# Tuning a nanobody against endoribonuclease YbeY

The starting design is a nanobody that lies across a sheet and a neighbouring helix of endoribonuclease YbeY from the Patescibacteria group. All structures and binding outcomes here are computed predictions, not measurements.

Target: MISIEVMNLTKQKIAEKDVMLTIKKIIKKLRQKKGFSFLKTVDLSIAFIGEGEMKKINKKYRKINKPTDELSFLLSKTKTKLSGEILLCPTIINQKNYSLLTTHYSLKLNYLLAHAFLHLCGFDHKTNKQYKVMEKIAKKLY

Starting design: QVQLQESGGGLVQPGGSLRLSCAASGTVFYINNMGWYRQAPGKERELVASILHGFIALYAESVEGRFTISRDNVKNTLYLQMNSLKPEDTAMYYCRDYHHKSWGQGTQVTVSS

Predicted starting complex, target first:
Amino acid sequence: MISIEVMNLTKQKIAEKDVMLTIKKIIKKLRQKKGFSFLKTVDLSIAFIGEGEMKKINKKYRKINKPTDELSFLLSKTKTKLSGEILLCPTIINQKNYSLLTTHYSLKLNYLLAHAFLHLCGFDHKTNKQYKVMEKIAKKLY
Amino acid sequence: QVQLQESGGGLVQPGGSLRLSCAASGTVFYINNMGWYRQAPGKERELVASILHGFIALYAESVEGRFTISRDNVKNTLYLQMNSLKPEDTAMYYCRDYHHKSWGQGTQVTVSS
Repeated sequence: MISIEVMNLTKQKIAEKDVMLTIKKIIKKLRQKKGFSFLKTVDLSIAFIGEGEMKKINKKYRKINKPTDELSFLLSKTKTKLSGEILLCPTIINQKNYSLLTTHYSLKLNYLLAHAFLHLCGFDHKTNKQYKVMEKIAKKLY
Repeated sequence: QVQLQESGGGLVQPGGSLRLSCAASGTVFYINNMGWYRQAPGKERELVASILHGFIALYAESVEGRFTISRDNVKNTLYLQMNSLKPEDTAMYYCRDYHHKSWGQGTQVTVSS
């Protein structure tokens, strides 16, 4: 069972249906791979928030007094269930270049959704090696 | 199926305070995924505050620092404490359960001198 909630606390127009379809596609593709049995049940919240709110959350939970493009919070991971939250800041996403040949917002957003979800699954990108592994997997999800 | 009932609206002067309540009842219910929306006459409904699975509270910029969302899991009730109210806060306020995609009937908040 996949339960996804998408909410928008900004005044920017967000294609919430497209976000929902993208993240469901990512989850379904990952379910087909070995080692992802914990994705049998997924409860996920995705919230779009303003710069000020992102800065406040990032300071409170990461001790970093700056806004960021994405934060993710793992709530629960069992043998058959993953539960977590993804916060996205559209203003920061629009400003960043993700070393892509495109500046198209929807492609940047799909990139972030895949990477945020892999982070919830336990992938890490603290090192270049971890980042390259995560990128290799993410390219196949979207 | 979840039933939602809002209360606590009313008429208040600018600078005043109100506390809205949203009582949730029905089948198996999980308070973690709820929010408060508002709709002023002639405007689209907008999300002003949400509380997520991990109990993270999120706010729209227009209400940040003035509104506080909270919950009581024993009473299955969601709250919105509204302080420093402005005429621009005048609206019908609705709670929403994101999981069941349910809405309450709304409670009117009117801020005028």

Numbering is sequential along each chain, rather than by antibody convention, and residues are the binder's unless marked as the target's.

CDR2 supplies most of the interface. L58 nestles among target L9, I49, I57 and L87, I56 leans on target Y61 and F73, and the backbone at H53 and G54 hydrogen-bonds to target E85. From CDR3, Y98 rests on target E5 and M7. Each round mutates the parent sequence, the best design so far.

## Round 1

Problem: What does Y to W at position 59 in CDR2 do?

Solution: Predicted affinity falls sharply. Y59 lies against target E53 and hydrogen-bonds to it through the backbone. Tryptophan keeps the packing but loses the bond, perhaps because its larger ring shifts the chain. A new contact between E61 and target G50 does not compensate.

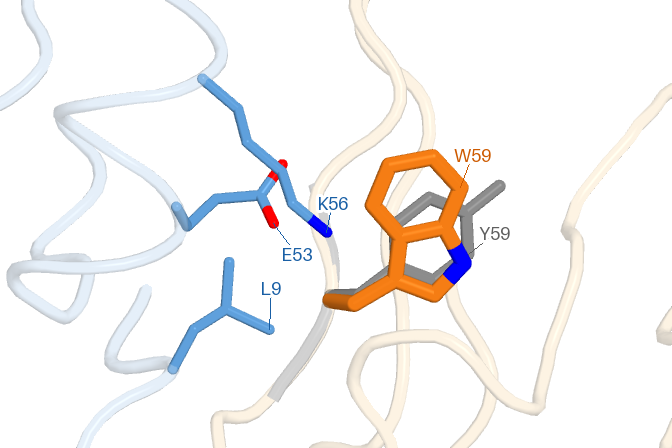
Y to W at position 59, with the old side chain gray, the new one orange, and target L9, E53 and K56 blue. The close-ups each come from a single predicted structure, whose polar contacts are dashed; only those that persist from model to model count as bonds in the text.

## Round 2

Problem: How do I to R at position 56 and L to F at position 58 fare?

Solution: The pair is predicted to be beneficial and enters the parent sequence. R56 keeps isoleucine's contacts with target Y61 and F73 and adds a salt bridge to target E85. F58 fills leucine's hydrophobic patch and also reaches target E53. Arginine's long stem and charged tip seem suited to aromatic rings beside an acid, though neither mutation is tested alone.

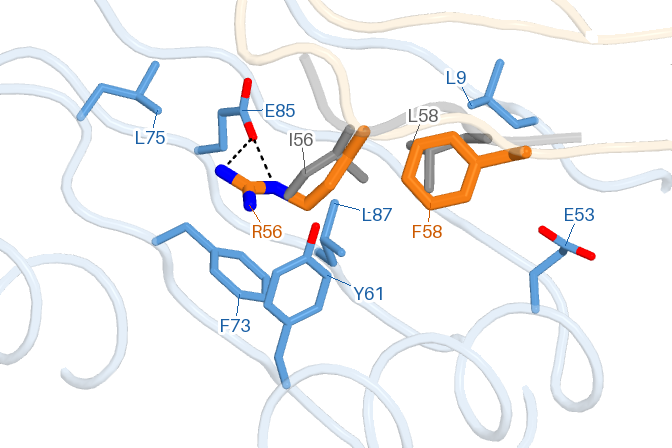
I to R at position 56 and L to F at position 58, near target L9, Y61, F73 and E85.

## Round 3

Problem: What follows from G to P at position 54, R to K at position 56 and Y to F at position 59?

Solution: The combination is predicted to be strongly deleterious, with no reliable binding arrangement. Proline restricts the backbone and lacks an amide hydrogen, so it may disrupt G54's bond to target E85. Lysine and phenylalanine could also disturb contacts with target E85 and E53, respectively.

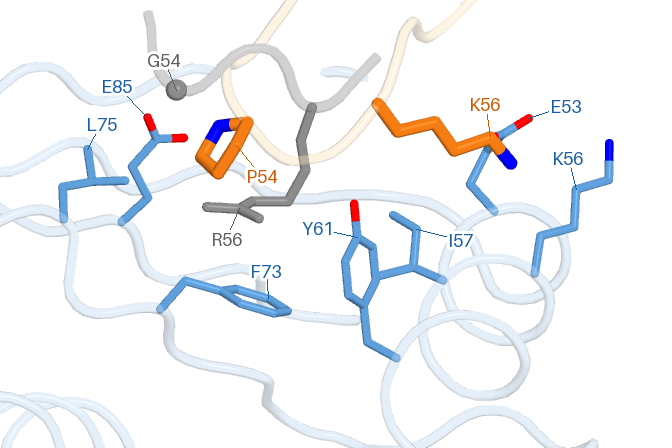
G to P at position 54 and R to K at position 56, near target Y61, F73 and E85.

## Round 4

Problem: What about I to M at position 31 in CDR1 with Y to Q at position 98?

Solution: Expected affinity drops steeply, and the binder's placement becomes uncertain. I31 has no consistent target contact, whereas Y98 covers target M7 and L9. Replacing that ring with a polar amide is the likelier cause.

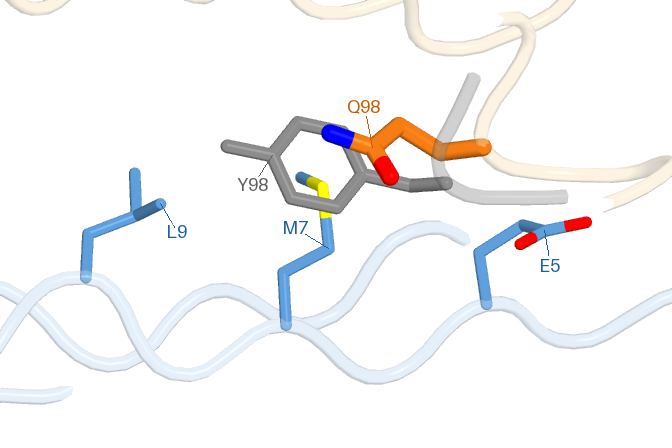
Y to Q at position 98, beside target E5, M7 and L9.

## Round 5

Problem: How does the design respond to G to R at position 54 and F to T at position 58?

Solution: Modelled affinity falls far, leaving no dependable complex. Threonine is probably too short and polar for the patch around target I49 and L87, while arginine may crowd the backbone's approach to target E85.

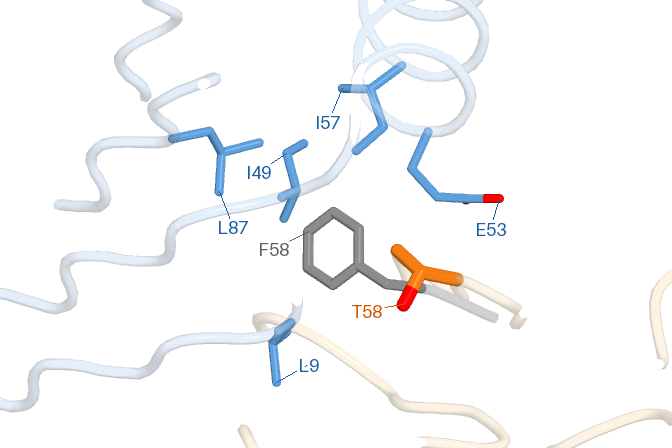
F to T at position 58, among target L9, I49, I57 and L87.

## Round 6

Problem: What comes of I to L at position 31 and S to G at position 50 in CDR2?

Solution: These are predicted to be very deleterious, and the docking is unresolved. Glycine removes the side chain that touches target L9 and may loosen the strand. Target contacts offer no explanation for any effect at position 31.

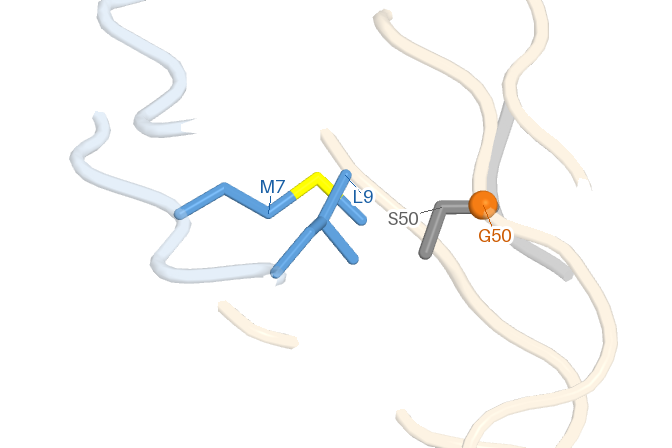
S to G at position 50, near target M7 and L9.

## Round 7

Problem: Where do G to Y at position 54, F to K at position 58 and Y to N at position 98 lead?

Solution: Predicted affinity falls heavily, with no trustworthy placement. Lysine would put a charge in the target's hydrophobic patch, asparagine removes the ring over target M7, and tyrosine adds bulk near target E85. Any could contribute.

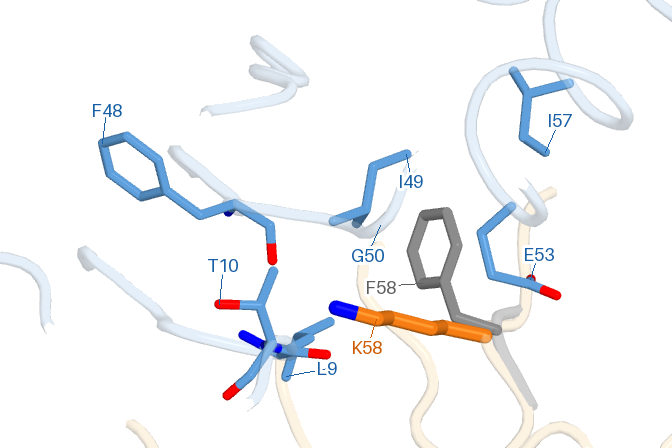
F to K at position 58, overlaid on the parent's pose near target L9, I49 and I57.

## Round 8

Problem: What happens with Y to I at position 59 and Y to S at position 98?

Solution: A large fall in affinity is predicted, and the binder sits differently. I59 loses the backbone bond to target E53, while S98 keeps target M7 but loses L9. One or both rings may help hold the original orientation.

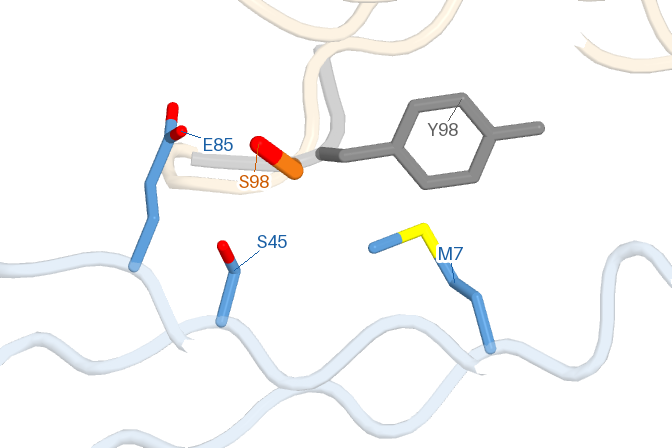
Y to S at position 98, with the old binder overlaid on the new pose near target M7, S45 and E85.

## Round 9

Problem: How does CDR2 take L to I at position 52, H to Y at position 53 and R to F at position 56?

Solution: The trio is predicted to be highly deleterious, and no clear complex emerges. Phenylalanine cannot form R56's salt bridge to target E85. The other mutations reshape side chains that meet target M7 and L75, so the blame may be shared.

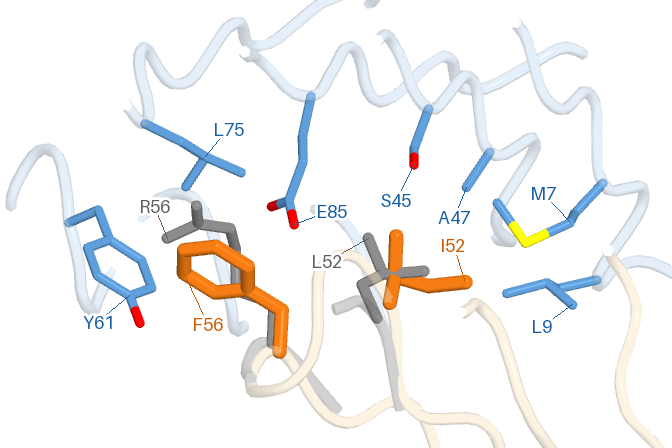
L to I at position 52 and R to F at position 56, overlaid on the parent's pose near target M7, Y61 and E85.

## Round 10

Problem: What is the effect of Y to K at position 59?

Solution: Computed affinity plunges, and the binder has no settled position. Although Y59 bonds to target E53 through its backbone, the side chain evidently matters. Since tryptophan also fares badly, tyrosine's particular shape may support the local structure.

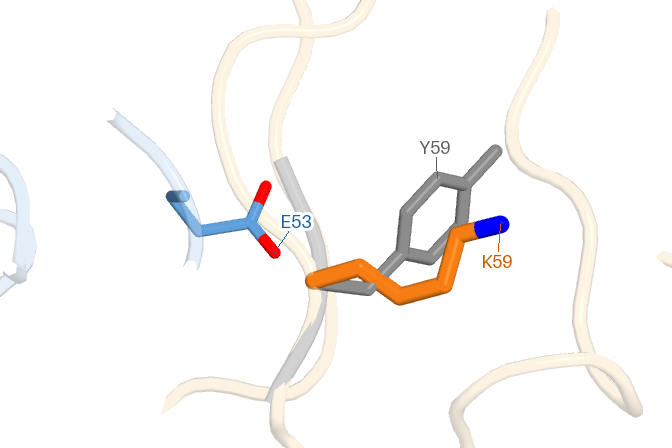
Y to K at position 59, overlaid on the parent's pose beside target E53.

## Round 11

Problem: What results from N to R at position 33, L to D at position 52 and H to Q at position 99?

Solution: This set, spanning all three CDRs, is predicted to be severely deleterious, with no convincing fit. In the parent, N33 hydrogen-bonds to target E5 and S45, H99's backbone bonds to target E5, and L52 touches target M7 and E85. Aspartate may repel that last acid, and arginine may be too long to replace asparagine.

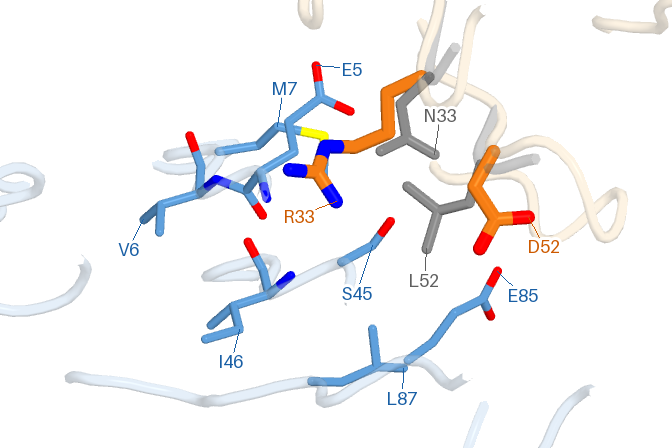
N to R at position 33 and L to D at position 52, overlaid on the parent's pose near target E5, M7, S45 and E85.

## Round 12

Problem: How does S to T at position 50 fare?

Solution: It is predicted to be neutral, so the parent sequence keeps serine. Both residues touch target L9, and threonine's extra methyl group appears to add little.

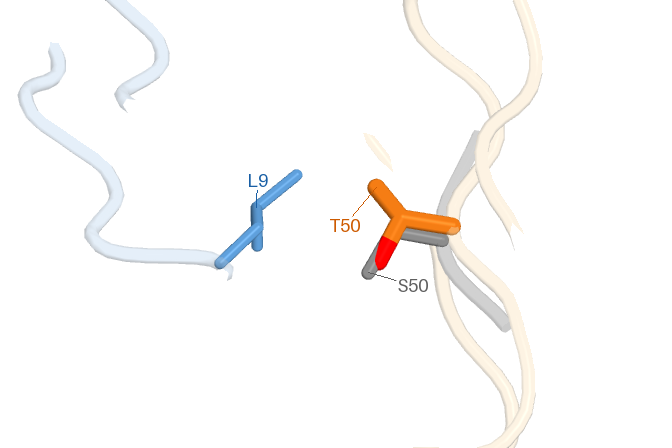
S to T at position 50, beside target L9.

## Round 13

Problem: What does G to S at position 54 do?

Solution: Predicted affinity rises, and S54 joins the parent sequence. Where glycine offers only backbone, serine hydrogen-bonds to target E85 through its side chain and touches target L75. A small hydroxyl seems to suit this spot. Meanwhile, R56 trades packing for a hydrogen bond with target Y61 and settles against target E85, and Y59 loses its bond to target E53.

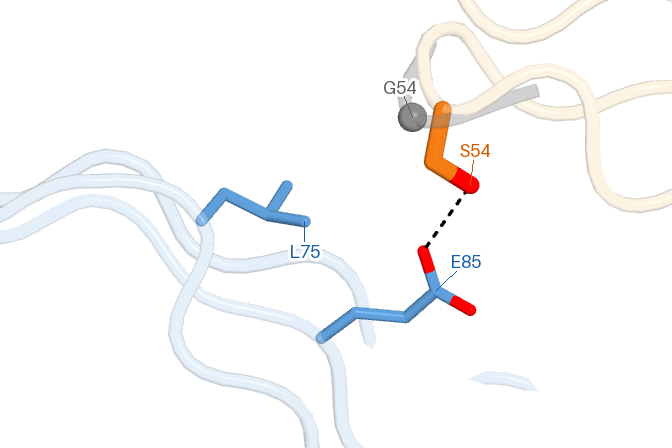
G to S at position 54, beside target L75 and E85.

## Round 14

Problem: What about S to W at position 54 with Y to H at position 59?

Solution: Modelled affinity falls sharply, and the binding geometry is unclear. Tryptophan replaces the hydroxyl facing target E85 with a bulky ring. Y59 only grazes target E53 here, but its earlier sensitivity makes histidine a suspect too.

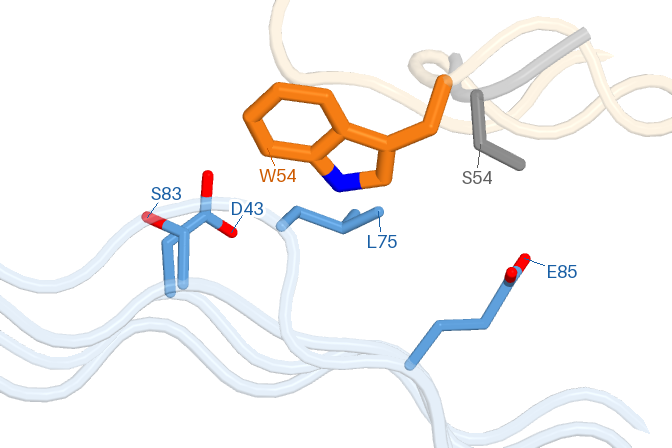
S to W at position 54, near target D43, L75, S83 and E85.

## Round 15

Problem: What follows from S to I at position 54 and R to K at position 56?

Solution: Together they are predicted to be strongly deleterious, without a reliable docking. Isoleucine's side chain cannot hydrogen-bond to target E85. Lysine keeps the charge but may not engage target Y61 and E85 together as arginine's broad tip does.

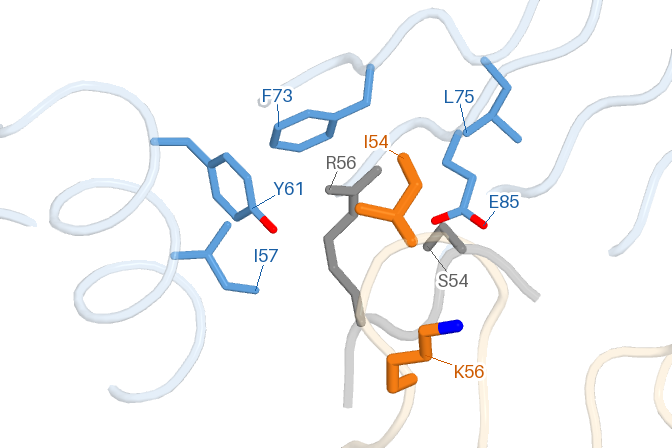
S to I at position 54 and R to K at position 56, near target Y61, F73, L75 and E85.

## Round 16

Problem: How do H to K at position 53, F to L at position 58 and Y to F at position 98 fare?

Solution: Expected affinity rises, and all three are kept. H53 only brushes the target, whereas K53 forms a salt bridge with target D43. L58 still fills the hydrophobic patch but gives up target E53, and F98 keeps target M7 while exchanging L9 for E5. Framework L47 gains contact with target M7 and N8. The salt bridge plausibly helps, but its share is not isolated.

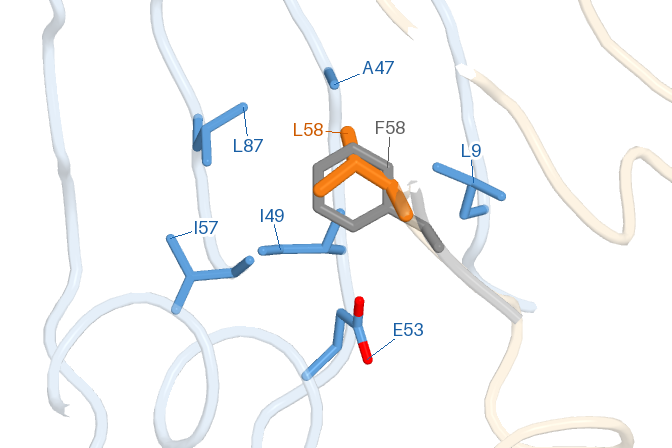
F to L at position 58, among target L9, I49, I57 and L87.

## What the target wants

The best design comes from round 16 and is predicted to bind far better than the start. It differs by K53, S54, R56 and F98, with position 58 back at leucine.

Final design: QVQLQESGGGLVQPGGSLRLSCAASGTVFYINNMGWYRQAPGKERELVASILKSFRALYAESVEGRFTISRDNVKNTLYLQMNSLKPEDTAMYYCRDFHHKSWGQGTQVTVSS

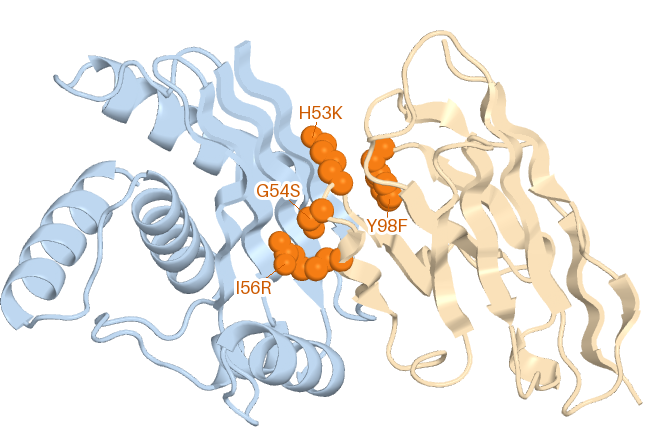
The final complex, with the target pale blue, the binder pale orange and side chains that differ from the start as orange spheres.

The predictions favor hydrophobic packing bordered by partners for the target's acids. Position 58 suits leucine or phenylalanine against target L9, I49, I57 and L87, while L52 and an aromatic ring at 98 cover target M7. Target E85 is best served by serine at 54, the only gain shown in isolation, and arginine at 56. Lysine at 53 pairs with target D43, N33 bonds to target E5 and S45, and tyrosine is preferred at 59, beside target E53.

The predictions argue directly against tryptophan or lysine at 59. Less certainly, because these mutations come in combinations, they disfavor proline or bulky residues at 54, polar replacements at 52, 58 or 98, and lysine or phenylalanine at 56.